Interviewer: The target is an aminoglycoside phosphotransferase from Alphaproteobacteria, and the binder is a nanobody.

Target sequence: MMLFTDWYCPALDLAVDRDGFRAAWQAALAPVEQDGLPRVTVLRDFHAENIMLVDGRSGIAHFGLLDFQDALVGHPAYDLASVLEDARRDVTPMVEAAMLDRYVAATGQGTAFRAAYWALAAQRNTRILGVFVRLWKRDGKPGYRQFQPRMWGLLERDLAHPVLAPVKKWFDDNVPAAKRAAAWSE

Starting nanobody, counted straight along the chain: QVQLVESGGRLVQTGGSLRLSCAASGDTSGIYTMGWFRQAPGKEREFVAAIGVRDGRTYYADSVAGRFTISRDNAKNTVALQMNSLKPEDTAIYYCAADRLTSRGRYDMYWGQGTQVTVSS

Predicted starting complex, target first:
């Protein structure tokens, strides 16, 4: 999570409210922690990054929701968001809405799952915006920058959900439009 | 940009039928999907139906499947929503929506102003 404030913001010359960032995410994720949904072990494709987050204790794992962070990795809404809001996959916003609706209907889920979906999608996409800058600046891999406009489109769509109101306010106050997708679209 | 204009919302009785229409204008190249969302007072906006512009594939929310039919008039960038067997819980503002792919691979979503549908008991 803090990859956004640690990597994205400095790369774009943004001075931001880091304490407010933590507080906004804590507020948005609290309902997801309390939703009572079953947790499952998420295998494989995030293991190396999940190990880094847990061991680091400075990012998502240290967000003050440690038990939630472990459940977040296993949350079924996170897995669905990783499929539907993938930087490399061409899922349109209305197809995403249709697939989410079908999943909720098929599994008997409700409003709590939908809120969890958008909150976890936003959290994942916020982290990825930071990861792509870290790949560029630290690892010498600039090619992922091409996905930043899509990632901003995804994140801004997620932020429309009311559960993310504190996070949306933080972005509105700290990250002007010129520093979002437009910074990468030229 | 893309402008979307809805029409057809009105008051109908339970069990009745209503047809909504939406016309897209402006830079309509790159529109991949058109569809409908709705928002009842005090509720979150929810997906209703969508149609793929190129493949004609349709998508429906579970709550409206079998009662609503989305169609596209290929001549005028218009989508329609035929709403049958209407229930009081269908009462909402209905918004037309379109997603459009930019040259950078980002989808932008466009919204109409909304049209009120009221289903009376």
């Amino acid at each position: 999570m803090m990859l956004f404030t640690d990597w994205y913001c400095p790369a774009l010359d943004l001075a931001v409210d880091r304490d407010g960032f933590r507080a906004a995410w804590q507020a948005a994720l609290a309902p997801v922690e309390q939703d009572g949904l079953p947790r499952v072990t998420v295998l494989r494709d995030f293991h190396a990054e999940n190990i880094m987050l847990v061991d680091g204790r400075s990012g998502i794992a240290h967000f003050g929701l440690l038990d939630f962070q472990d459940a977040l990795v296993g949350h079924p809404a996170y897995d669905l968001a990783s499929v539907l809001e993938d930087a490399r996959r061409d899922v349109t916003p209305m197809v995403e809405a249709a697939m989410l609706d079908r999943y909720v209907a098929a599994t008997g889920q409700g409003t709590a799952f939908r809120a969890a979906y958008w909150a976890l999608a936003a959290q994942r996409n916020t982290r990825i915006l930071g990861v792509f800058v870290r790949l560029w600046k630290r690892d010498g891999k600039p090619g992922y920058r091409q996905f930043q406009p899509r990632m901003w489109g995804l994140l801004e769509r997620d932020l429309a959900h009311p559960v993310l109101a504190p996070v949306k306010k933080w972005f509105d106050d700290n990250v002007p439009a010129a520093k979002r997708a437009a910074a990468w679209s030229e | 940009q893309v402008q979307l204009v809805e029409s057809g919302g009105r008051l109908v009785q339970t069990g009745g039928s209503l047809r909504l229409s939406c016309a897209a204008s402006g830079d309509t190249s790159g529109i991949y999907t058109m569809g409908w969302f709705r928002q009842a007072p005090g509720k979150e906006r929810e997906f209703v139906a969508a149609i793929g512009v190129r493949d004609g594939r349709t998508y429906y929310a579970d709550s409206v499947a079998g009662r609503f039919t989305i169609s596209r008039d290929n001549a005028k960038n218009t989508v329609a929503l035929q709403m049958n067997s209407l229930k009081p819980e269908d009462t909402a503002i209905y918004y037309c929506a379109a997603d459009r792919l930019t040259s950078r691979g980002r989808y932008d979503m466009y919204w109409g102003q909304g049209t009120q549908v009221t289903v009376s008991s």

Every structure here, and every verdict on binding, comes from computation and not from a measurement. The first step pairs two swaps in the binder's CDR3 loop, p.Arg106Pro and p.Met109Leu. What do the old residues touch?

Designer: In the reference, meaning the best design so far, Arg106 packs against the target's Gly153 and forms a salt bridge with its Glu156, while Met109 rests on the target's Pro93. With both swaps, predicted affinity falls sharply, so the reference stays. The model finds no trustworthy placement for the new pair, so contacts can't explain the drop. Proline's stiffness may disturb the loop, but the two swaps can't be separated.

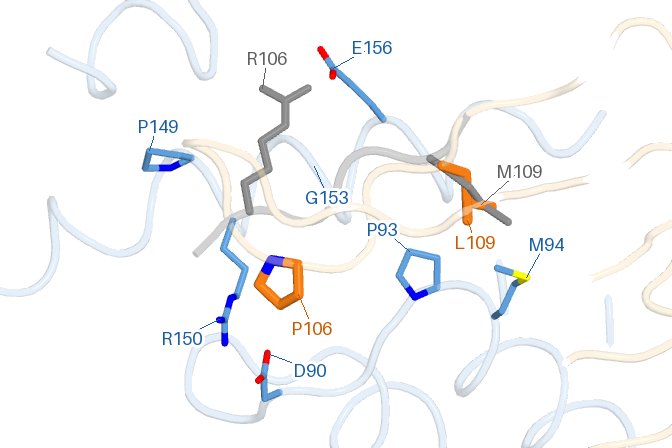
Close-up of p.Arg106Pro and p.Met109Leu laid onto the earlier pose, with old side chains gray, new ones orange and the target's Pro93, Gly153 and Glu156 in blue. Here and below, any dashes link polar atoms that lie close in one sampled model; the text follows the consensus of the predictions, so the two can differ.

Interviewer: The next step is a single CDR3 swap, p.Tyr107Asp. What is that tyrosine doing?

Designer: It hydrogen-bonds to the target's Asp90 and packs on Asp90, Thr92 and Pro93. The aspartate version is a poorer predicted binder, and the reference is kept. Its modelled pose is too uncertain to read contacts from. A likely reason is charge: the swap puts a second acid near the target's Asp90.

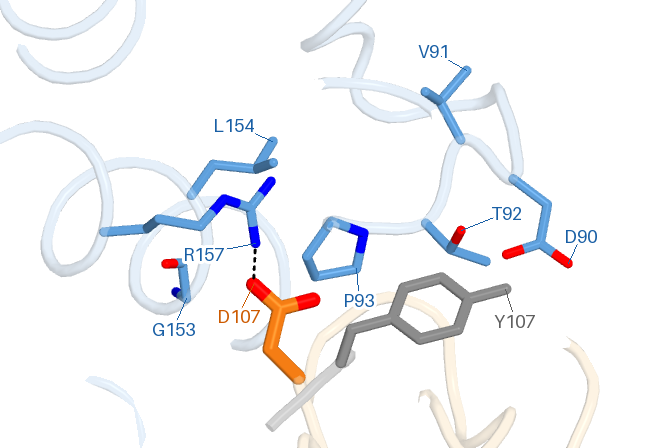
Close-up of p.Tyr107Asp with the target's Asp90, Thr92 and Pro93.

Interviewer: Now p.Gly35Gln in CDR1 comes together with p.Asp99Asn in CDR3.

Designer: Gly35 only grazes the target's Met94. Asp99 does far more: its side chain hydrogen-bonds to Thr92 and to the backbone of Met94, and it packs on Thr92, Pro93 and Met94. The double swap ranks much lower and is dropped. No reliable pose emerges. Glutamine is far bulkier than glycine and may not fit, but the loss of aspartate's charge could matter as well.

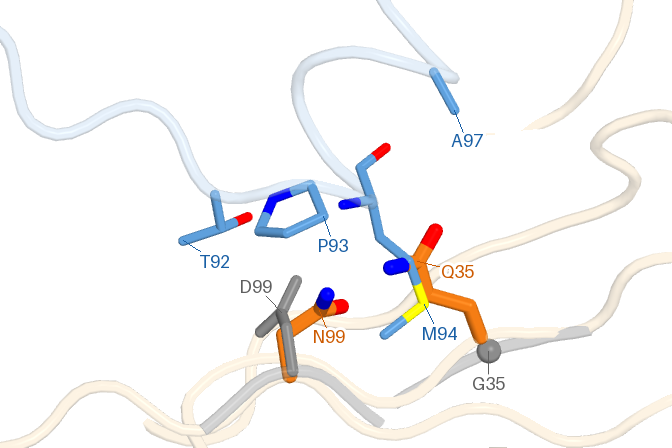
Close-up of p.Gly35Gln and p.Asp99Asn laid onto the earlier pose, with the target's Thr92, Pro93 and Met94.

Interviewer: Back to position 107, with p.Tyr107Asn. This one is polar but uncharged.

Designer: The tyrosine at stake is still the one bonded to the target's Asp90 and packed along Thr92 and Pro93. Asparagine is predicted to weaken binding, so the reference is unchanged. The new contacts can't be read with confidence. Since this swap adds no charge, the missing aromatic ring probably matters too.

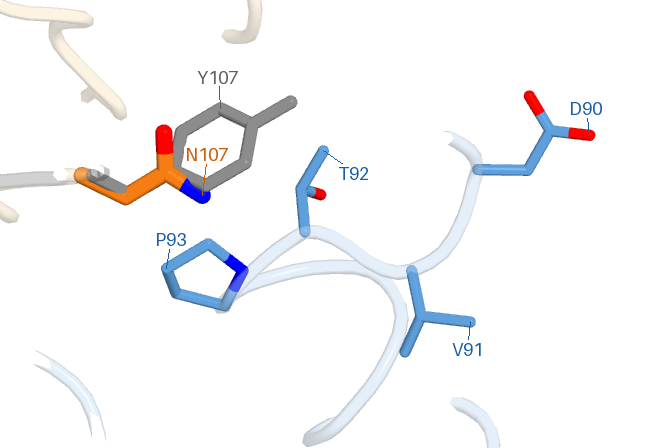
Close-up of p.Tyr107Asn with the target's Asp90, Thr92 and Pro93.

Interviewer: Two tyrosines change next: p.Tyr59Arg in CDR2 and p.Tyr107Ser in CDR3.

Designer: Tyr59 packs on the target's Val95, Ala98 and Met99, and Tyr107 holds its usual place by Asp90, Thr92 and Pro93. Predicted affinity drops by a wide margin, and the pair is discarded. The model offers no dependable pose. Both swaps remove an aromatic ring, which may be the trouble, though neither can be blamed alone.

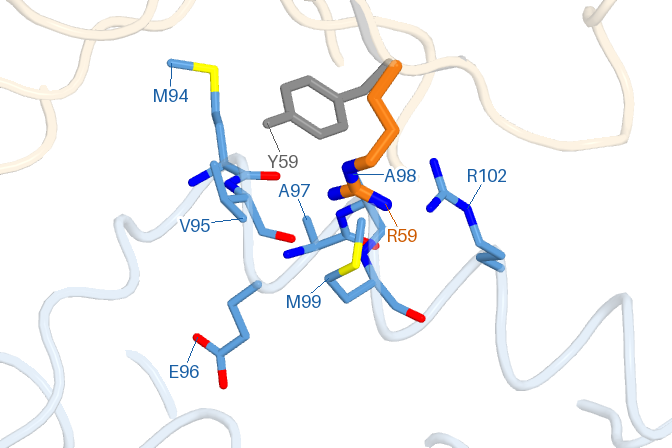
Close-up of p.Tyr59Arg laid onto the earlier pose, with the target's Val95, Ala98 and Met99.

Interviewer: The next step is p.Gly105Asp, in CDR3. What does a glycine contribute there?

Designer: Its backbone hydrogen-bonds to the target's Arg150. With aspartate the design is a better predicted binder, and it becomes the new reference. The modelled Asp105 packs on Arg150 and forms a salt bridge with it. The binder's Tyr32 also gains packing on Thr92, while Phe47 loses its contact with the target's Ala97. Opposite charges meeting at Arg150 are the likely reason.

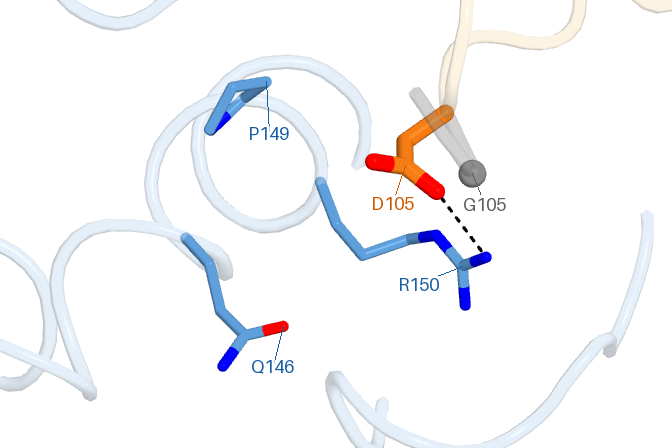
Close-up of p.Gly105Asp with the target's Arg150.

Interviewer: From that reference, p.Asp105Gly is combined with p.Arg106Ser.

Designer: So two salt bridges are at stake, Asp105 with the target's Arg150 and Arg106 with its Glu156. Predicted affinity hardly moves, and the reference holds. Gly105 returns to a backbone hydrogen bond with Arg150, and Ser106 just brushes Arg150 and Gly153. Tyr32 loses its packing on Thr92, but Phe47 again packs on the target's Ala97, and Asp62 gains a backbone hydrogen bond to Asp101. Those regained contacts may offset the lost charge pairs.

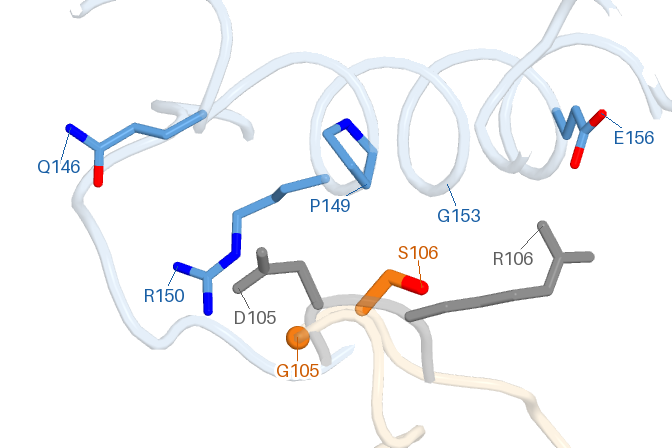
Close-up of p.Asp105Gly and p.Arg106Ser with the target's Arg150, Gly153 and Glu156.

Interviewer: Next come p.Tyr32Glu in CDR1 and p.Ala50Val in CDR2.

Designer: Tyr32 packs on the target's Thr92, and Ala50 on its Met94. This pair ranks lower than the reference and goes no further. Val50 still packs on Met94, but Glu32 sits close to the target's Asp90, so like charges probably repel. The whole pose shifts, too: Thr33 loses its packing on Met94, and Tyr59 its packing on Val95.

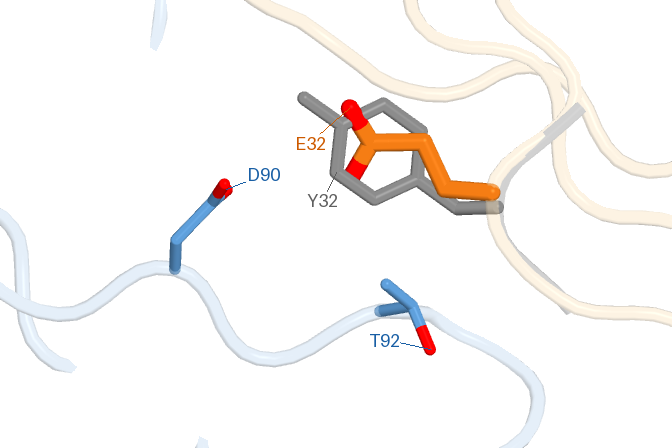
Close-up of p.Tyr32Glu with the target's Asp90 and Thr92.

Interviewer: Then two CDR3 swaps, p.Ala97Glu and p.Asp99Leu.

Designer: The binder's Ala97 lies at the edge of the target's Met94, and Asp99 keeps its hydrogen bonds to Thr92 and the Met94 backbone. Together the swaps are predicted to weaken binding severely, so the reference remains. No pose can be relied on. Leucine's side chain can't hydrogen-bond, which is a plausible cause, but Glu97 may share the blame.

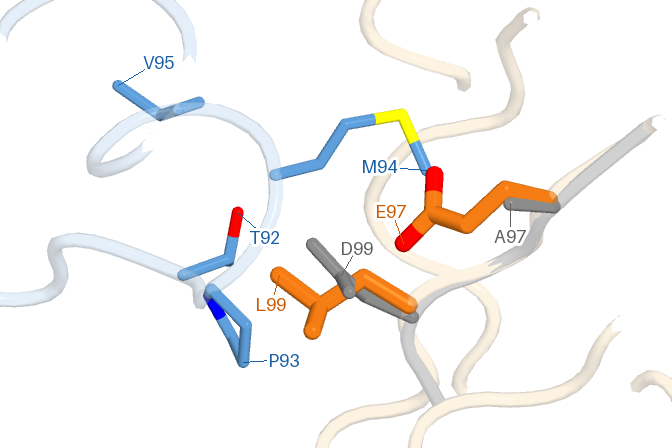
Close-up of p.Ala97Glu and p.Asp99Leu laid onto the earlier pose, with the target's Thr92, Pro93 and Met94.

Interviewer: p.Tyr59Arg returns, now with p.Asp99Glu.

Designer: In this reference Tyr59 packs on the target's Val95 and Met99, and Asp99 is bonded as before. The result is a much poorer predicted binder, and it is set aside. Again the model can't place the new side chains convincingly. Arginine brings charge to a greasy patch, which may hurt, but the step doesn't separate it from Glu99.

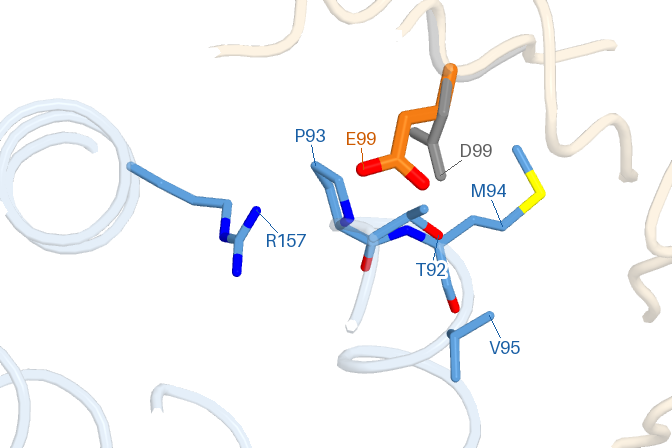
Close-up of p.Asp99Glu laid onto the earlier pose, with the target's Thr92, Pro93 and Met94.

Interviewer: p.Asp99Glu appears again, this time beside p.Tyr32Asn.

Designer: Tyr32 packs on the target's Thr92, and Asp99 bonds to Thr92 and the backbone of Met94. Predicted affinity falls, and the reference stands. Here Glu99 is modelled with every contact Asp99 had, and Asn32 just skims Thr92. Those contacts don't really explain the result.

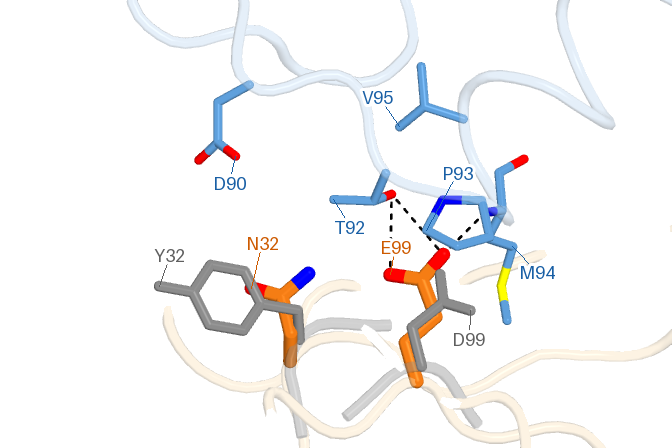
Close-up of p.Tyr32Asn and p.Asp99Glu with the target's Thr92, Pro93 and Met94.

Interviewer: Two neighbors in CDR3 now, p.Arg104Tyr and p.Asp105Ser.

Designer: Arg104 has no steady contact with the target, whereas Asp105 has its salt bridge with Arg150. The outcome is a near tie, so the reference is retained. Tyr104 packs on the target's Ala181, Ala182 and Ser185, Ser105 barely reaches Arg150, and Tyr32 loses its packing on Thr92. The new packing perhaps makes up for the lost charge pair.

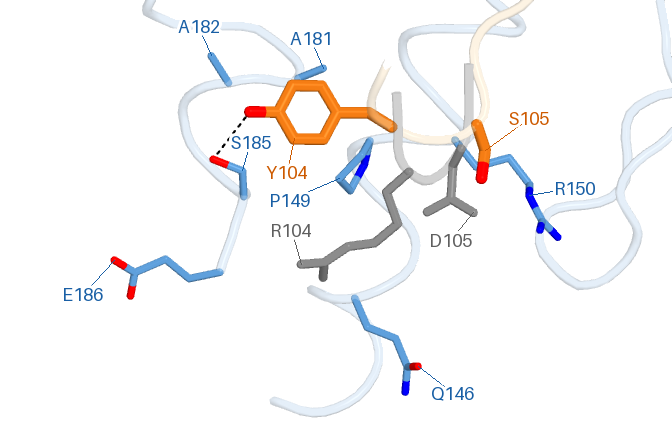
Close-up of p.Arg104Tyr and p.Asp105Ser with the target's Arg150, Ala181, Ala182 and Ser185.

Interviewer: Position 104 changes differently in the next step, p.Arg104Leu, along with p.Met109Thr.

Designer: Arg104 is still idle, and Met109 packs on the target's Pro93 and Met94. This pair ranks higher and becomes the reference. Leu104 packs on the target's Ala182, while Thr109 keeps only a faint touch on Pro93. Thr33 gains packing on Thr92, and Asp62 a backbone hydrogen bond to Asp101, though Tyr32 loses its packing on Thr92. Greasy leucine against alanine is a sensible explanation, but the step can't divide the credit.

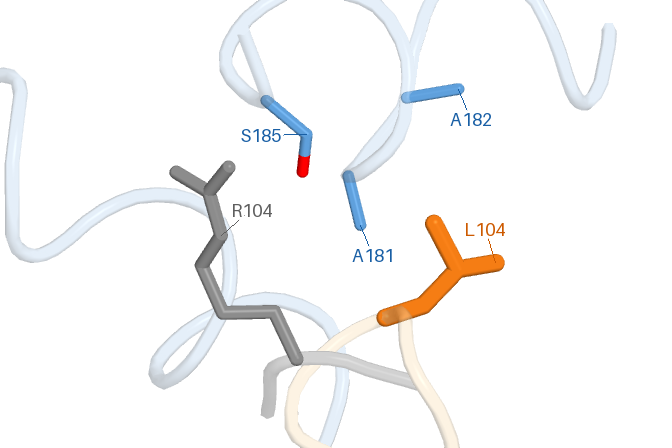
Close-up of p.Arg104Leu, the old binder laid onto the new pose, with the target's Ala181, Ala182 and Ser185.

Interviewer: Next, p.Gly35Ala in CDR1 and p.Tyr107Phe in CDR3. Both look gentle.

Designer: Gly35 is at the margin of the target's Met94, and Tyr107 has its hydrogen bond to Asp90. Even so, predicted affinity plunges, and the reference is kept. No credible pose comes out. Phenylalanine keeps the ring but lacks the hydroxyl, so it can't replace that hydrogen bond. Ala35 may also contribute.

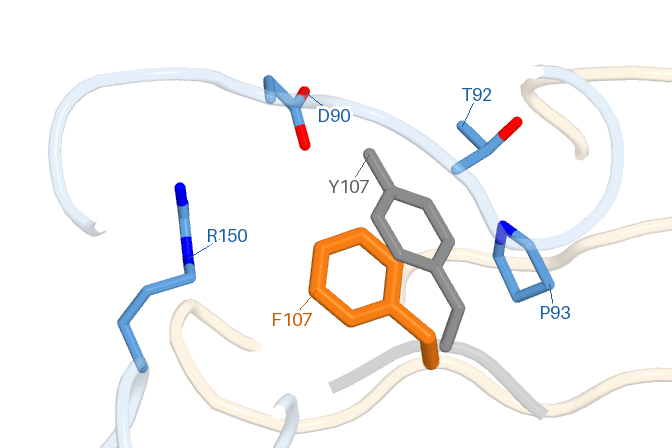
Close-up of p.Tyr107Phe laid onto the earlier pose, with the target's Asp90, Thr92 and Pro93.

Interviewer: Then p.Tyr59Met in CDR2 with p.Leu104Tyr in CDR3.

Designer: Tyr59 packs on the target's Val95, Ala98 and Met99, and Leu104 on its Ala182. The pair is a poorer predicted binder and isn't carried on. Met59 loses Ala98, while Tyr104 packs on Ala181, Ala182 and Ser185. Elsewhere, backbone hydrogen bonds appear from Phe47 to the target's Asp101 and from Tyr60 to its Arg102, but Asp62 loses its own to Asp101. Thr33 loses both its hydrogen bond to Thr92 and its packing there, which may be the main cost.

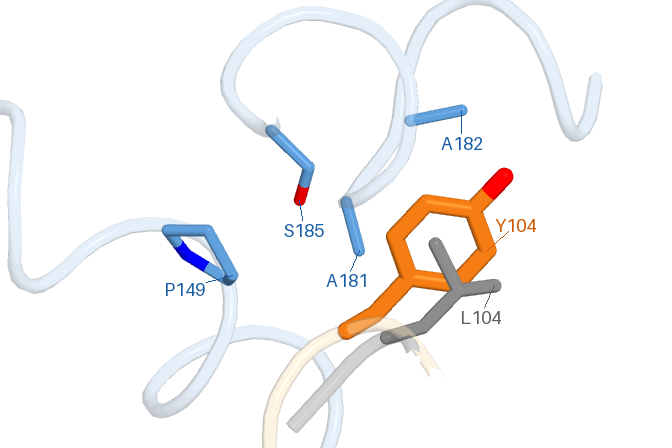
Close-up of p.Leu104Tyr with the target's Ala181, Ala182 and Ser185.

Interviewer: Now p.Tyr32Lys in CDR1 and p.Arg106Ala in CDR3. What would be given up?

Designer: Little at Tyr32, which now only grazes the target's Asp90 and Thr92, but Arg106 has a salt bridge with Glu156. The combination is predicted to strengthen binding, and it takes over as the reference. Lys32 hardly meets Thr92, Ala106 hardly meets Gly153, and Asp62 loses its backbone hydrogen bond to Asp101. The contacts don't account for the gain. A positive charge in the neighborhood of the target's Asp90 may help, but that is tentative.

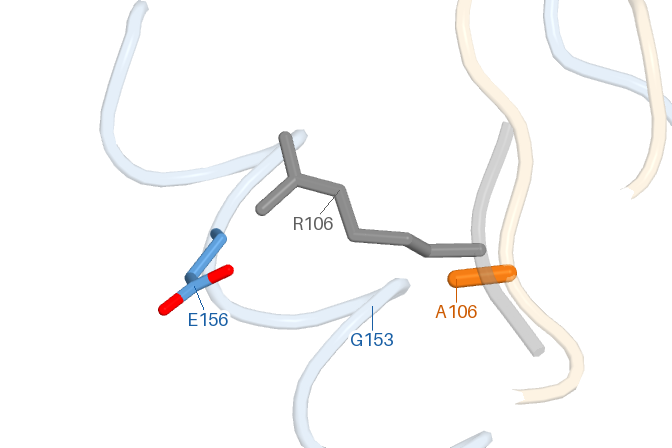
Close-up of p.Arg106Ala with the target's Gly153 and Glu156.

Interviewer: p.Asp99Glu now comes alone.

Designer: Asp99 still bonds to the target's Thr92 and the Met94 backbone, and packs on Thr92, Pro93 and Met94. On its own, the swap sends predicted affinity far down, and the reference survives. The pose is too doubtful to interpret. The charge is the same, so glutamate's extra length is the likely problem.

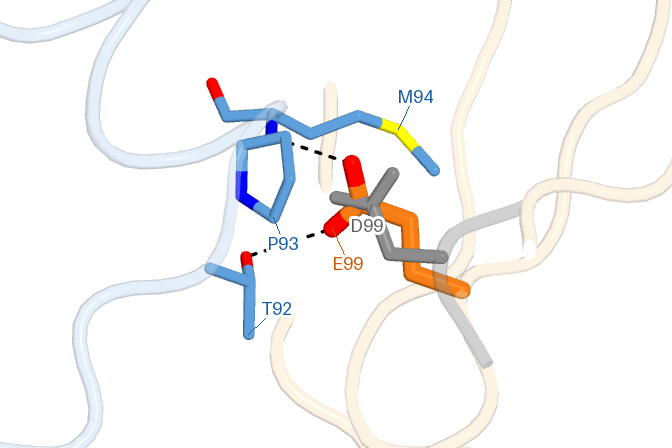
Close-up of p.Asp99Glu with the target's Thr92, Pro93 and Met94.

Interviewer: And p.Thr33Val, in CDR1?

Designer: Thr33 hydrogen-bonds to the target's Thr92 and packs on Thr92 and Met94. Valine ranks lower, and the reference stays put. Val33 keeps the packing but not the hydrogen bond, probably because it has no hydroxyl. Asp105 also loses its packing on Arg150.

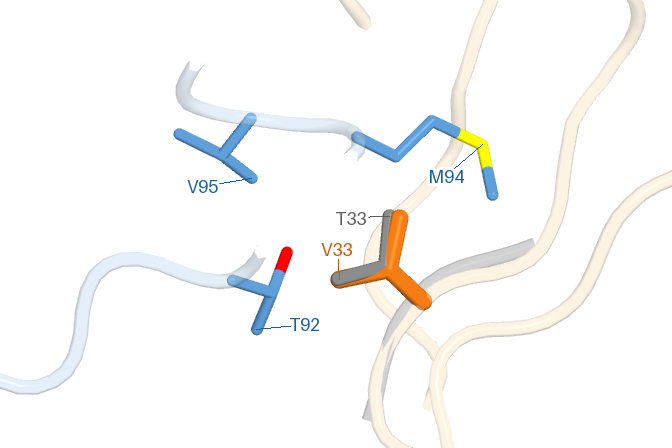
Close-up of p.Thr33Val with the target's Thr92 and Met94.

Interviewer: Which design stands as the overall best?

Designer: The one with p.Tyr32Lys, p.Arg104Leu, p.Gly105Asp, p.Arg106Ala and p.Met109Thr. It ranks far above the start, its modelled interface is moderately confident, and whether it really binds is unknown.

Final sequence: QVQLVESGGRLVQTGGSLRLSCAASGDTSGIKTMGWFRQAPGKEREFVAAIGVRDGRTYYADSVAGRFTISRDNAKNTVALQMNSLKPEDTAIYYCAADRLTSLDAYDTYWGQGTQVTVSS

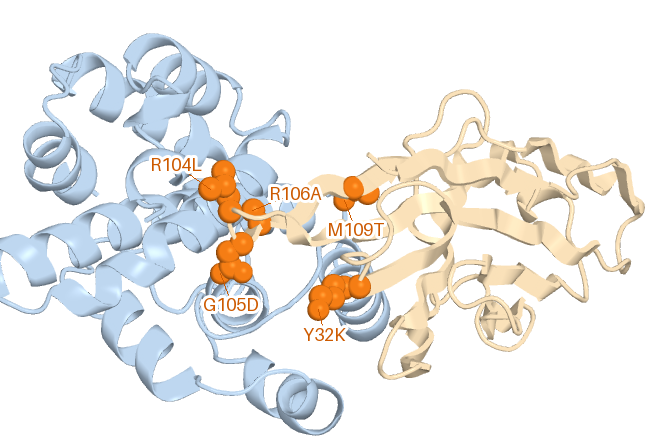
The whole final complex, with the target pale blue, the binder pale orange and the side chains that differ from the start as orange spheres.

Interviewer: So what does this target want from a binder?

Designer: The predictions favor a polar anchor on the target's Asp90 to Met94 stretch. Position 99 wants aspartate: every replacement ranks lower, and glutamate does so even alone. Position 107 wants tyrosine, with both ring and hydroxyl. Aspartate and asparagine each fail there alone, while serine and phenylalanine were tried only in company. Position 33 wants threonine's hydroxyl.

Around that anchor, Tyr59 suits the greasy patch of Val95, Ala98 and Met99, and Gly35 seems best left small, though both lessons come from paired swaps. Aspartate at 105 suits Arg150, yet other combinations nearly match it without that charge. Leucine at 104 looks useful against Ala182, with its credit shared with Thr109. The salt bridge from Arg106 to Glu156 seems dispensable.

What the predictions disfavor is added negative charge near the target's Asp90, whether at 107 or, less certainly, at 32. They also warn against treating a swap as safe because it looks small: one extra carbon at position 99 is enough for a large predicted loss.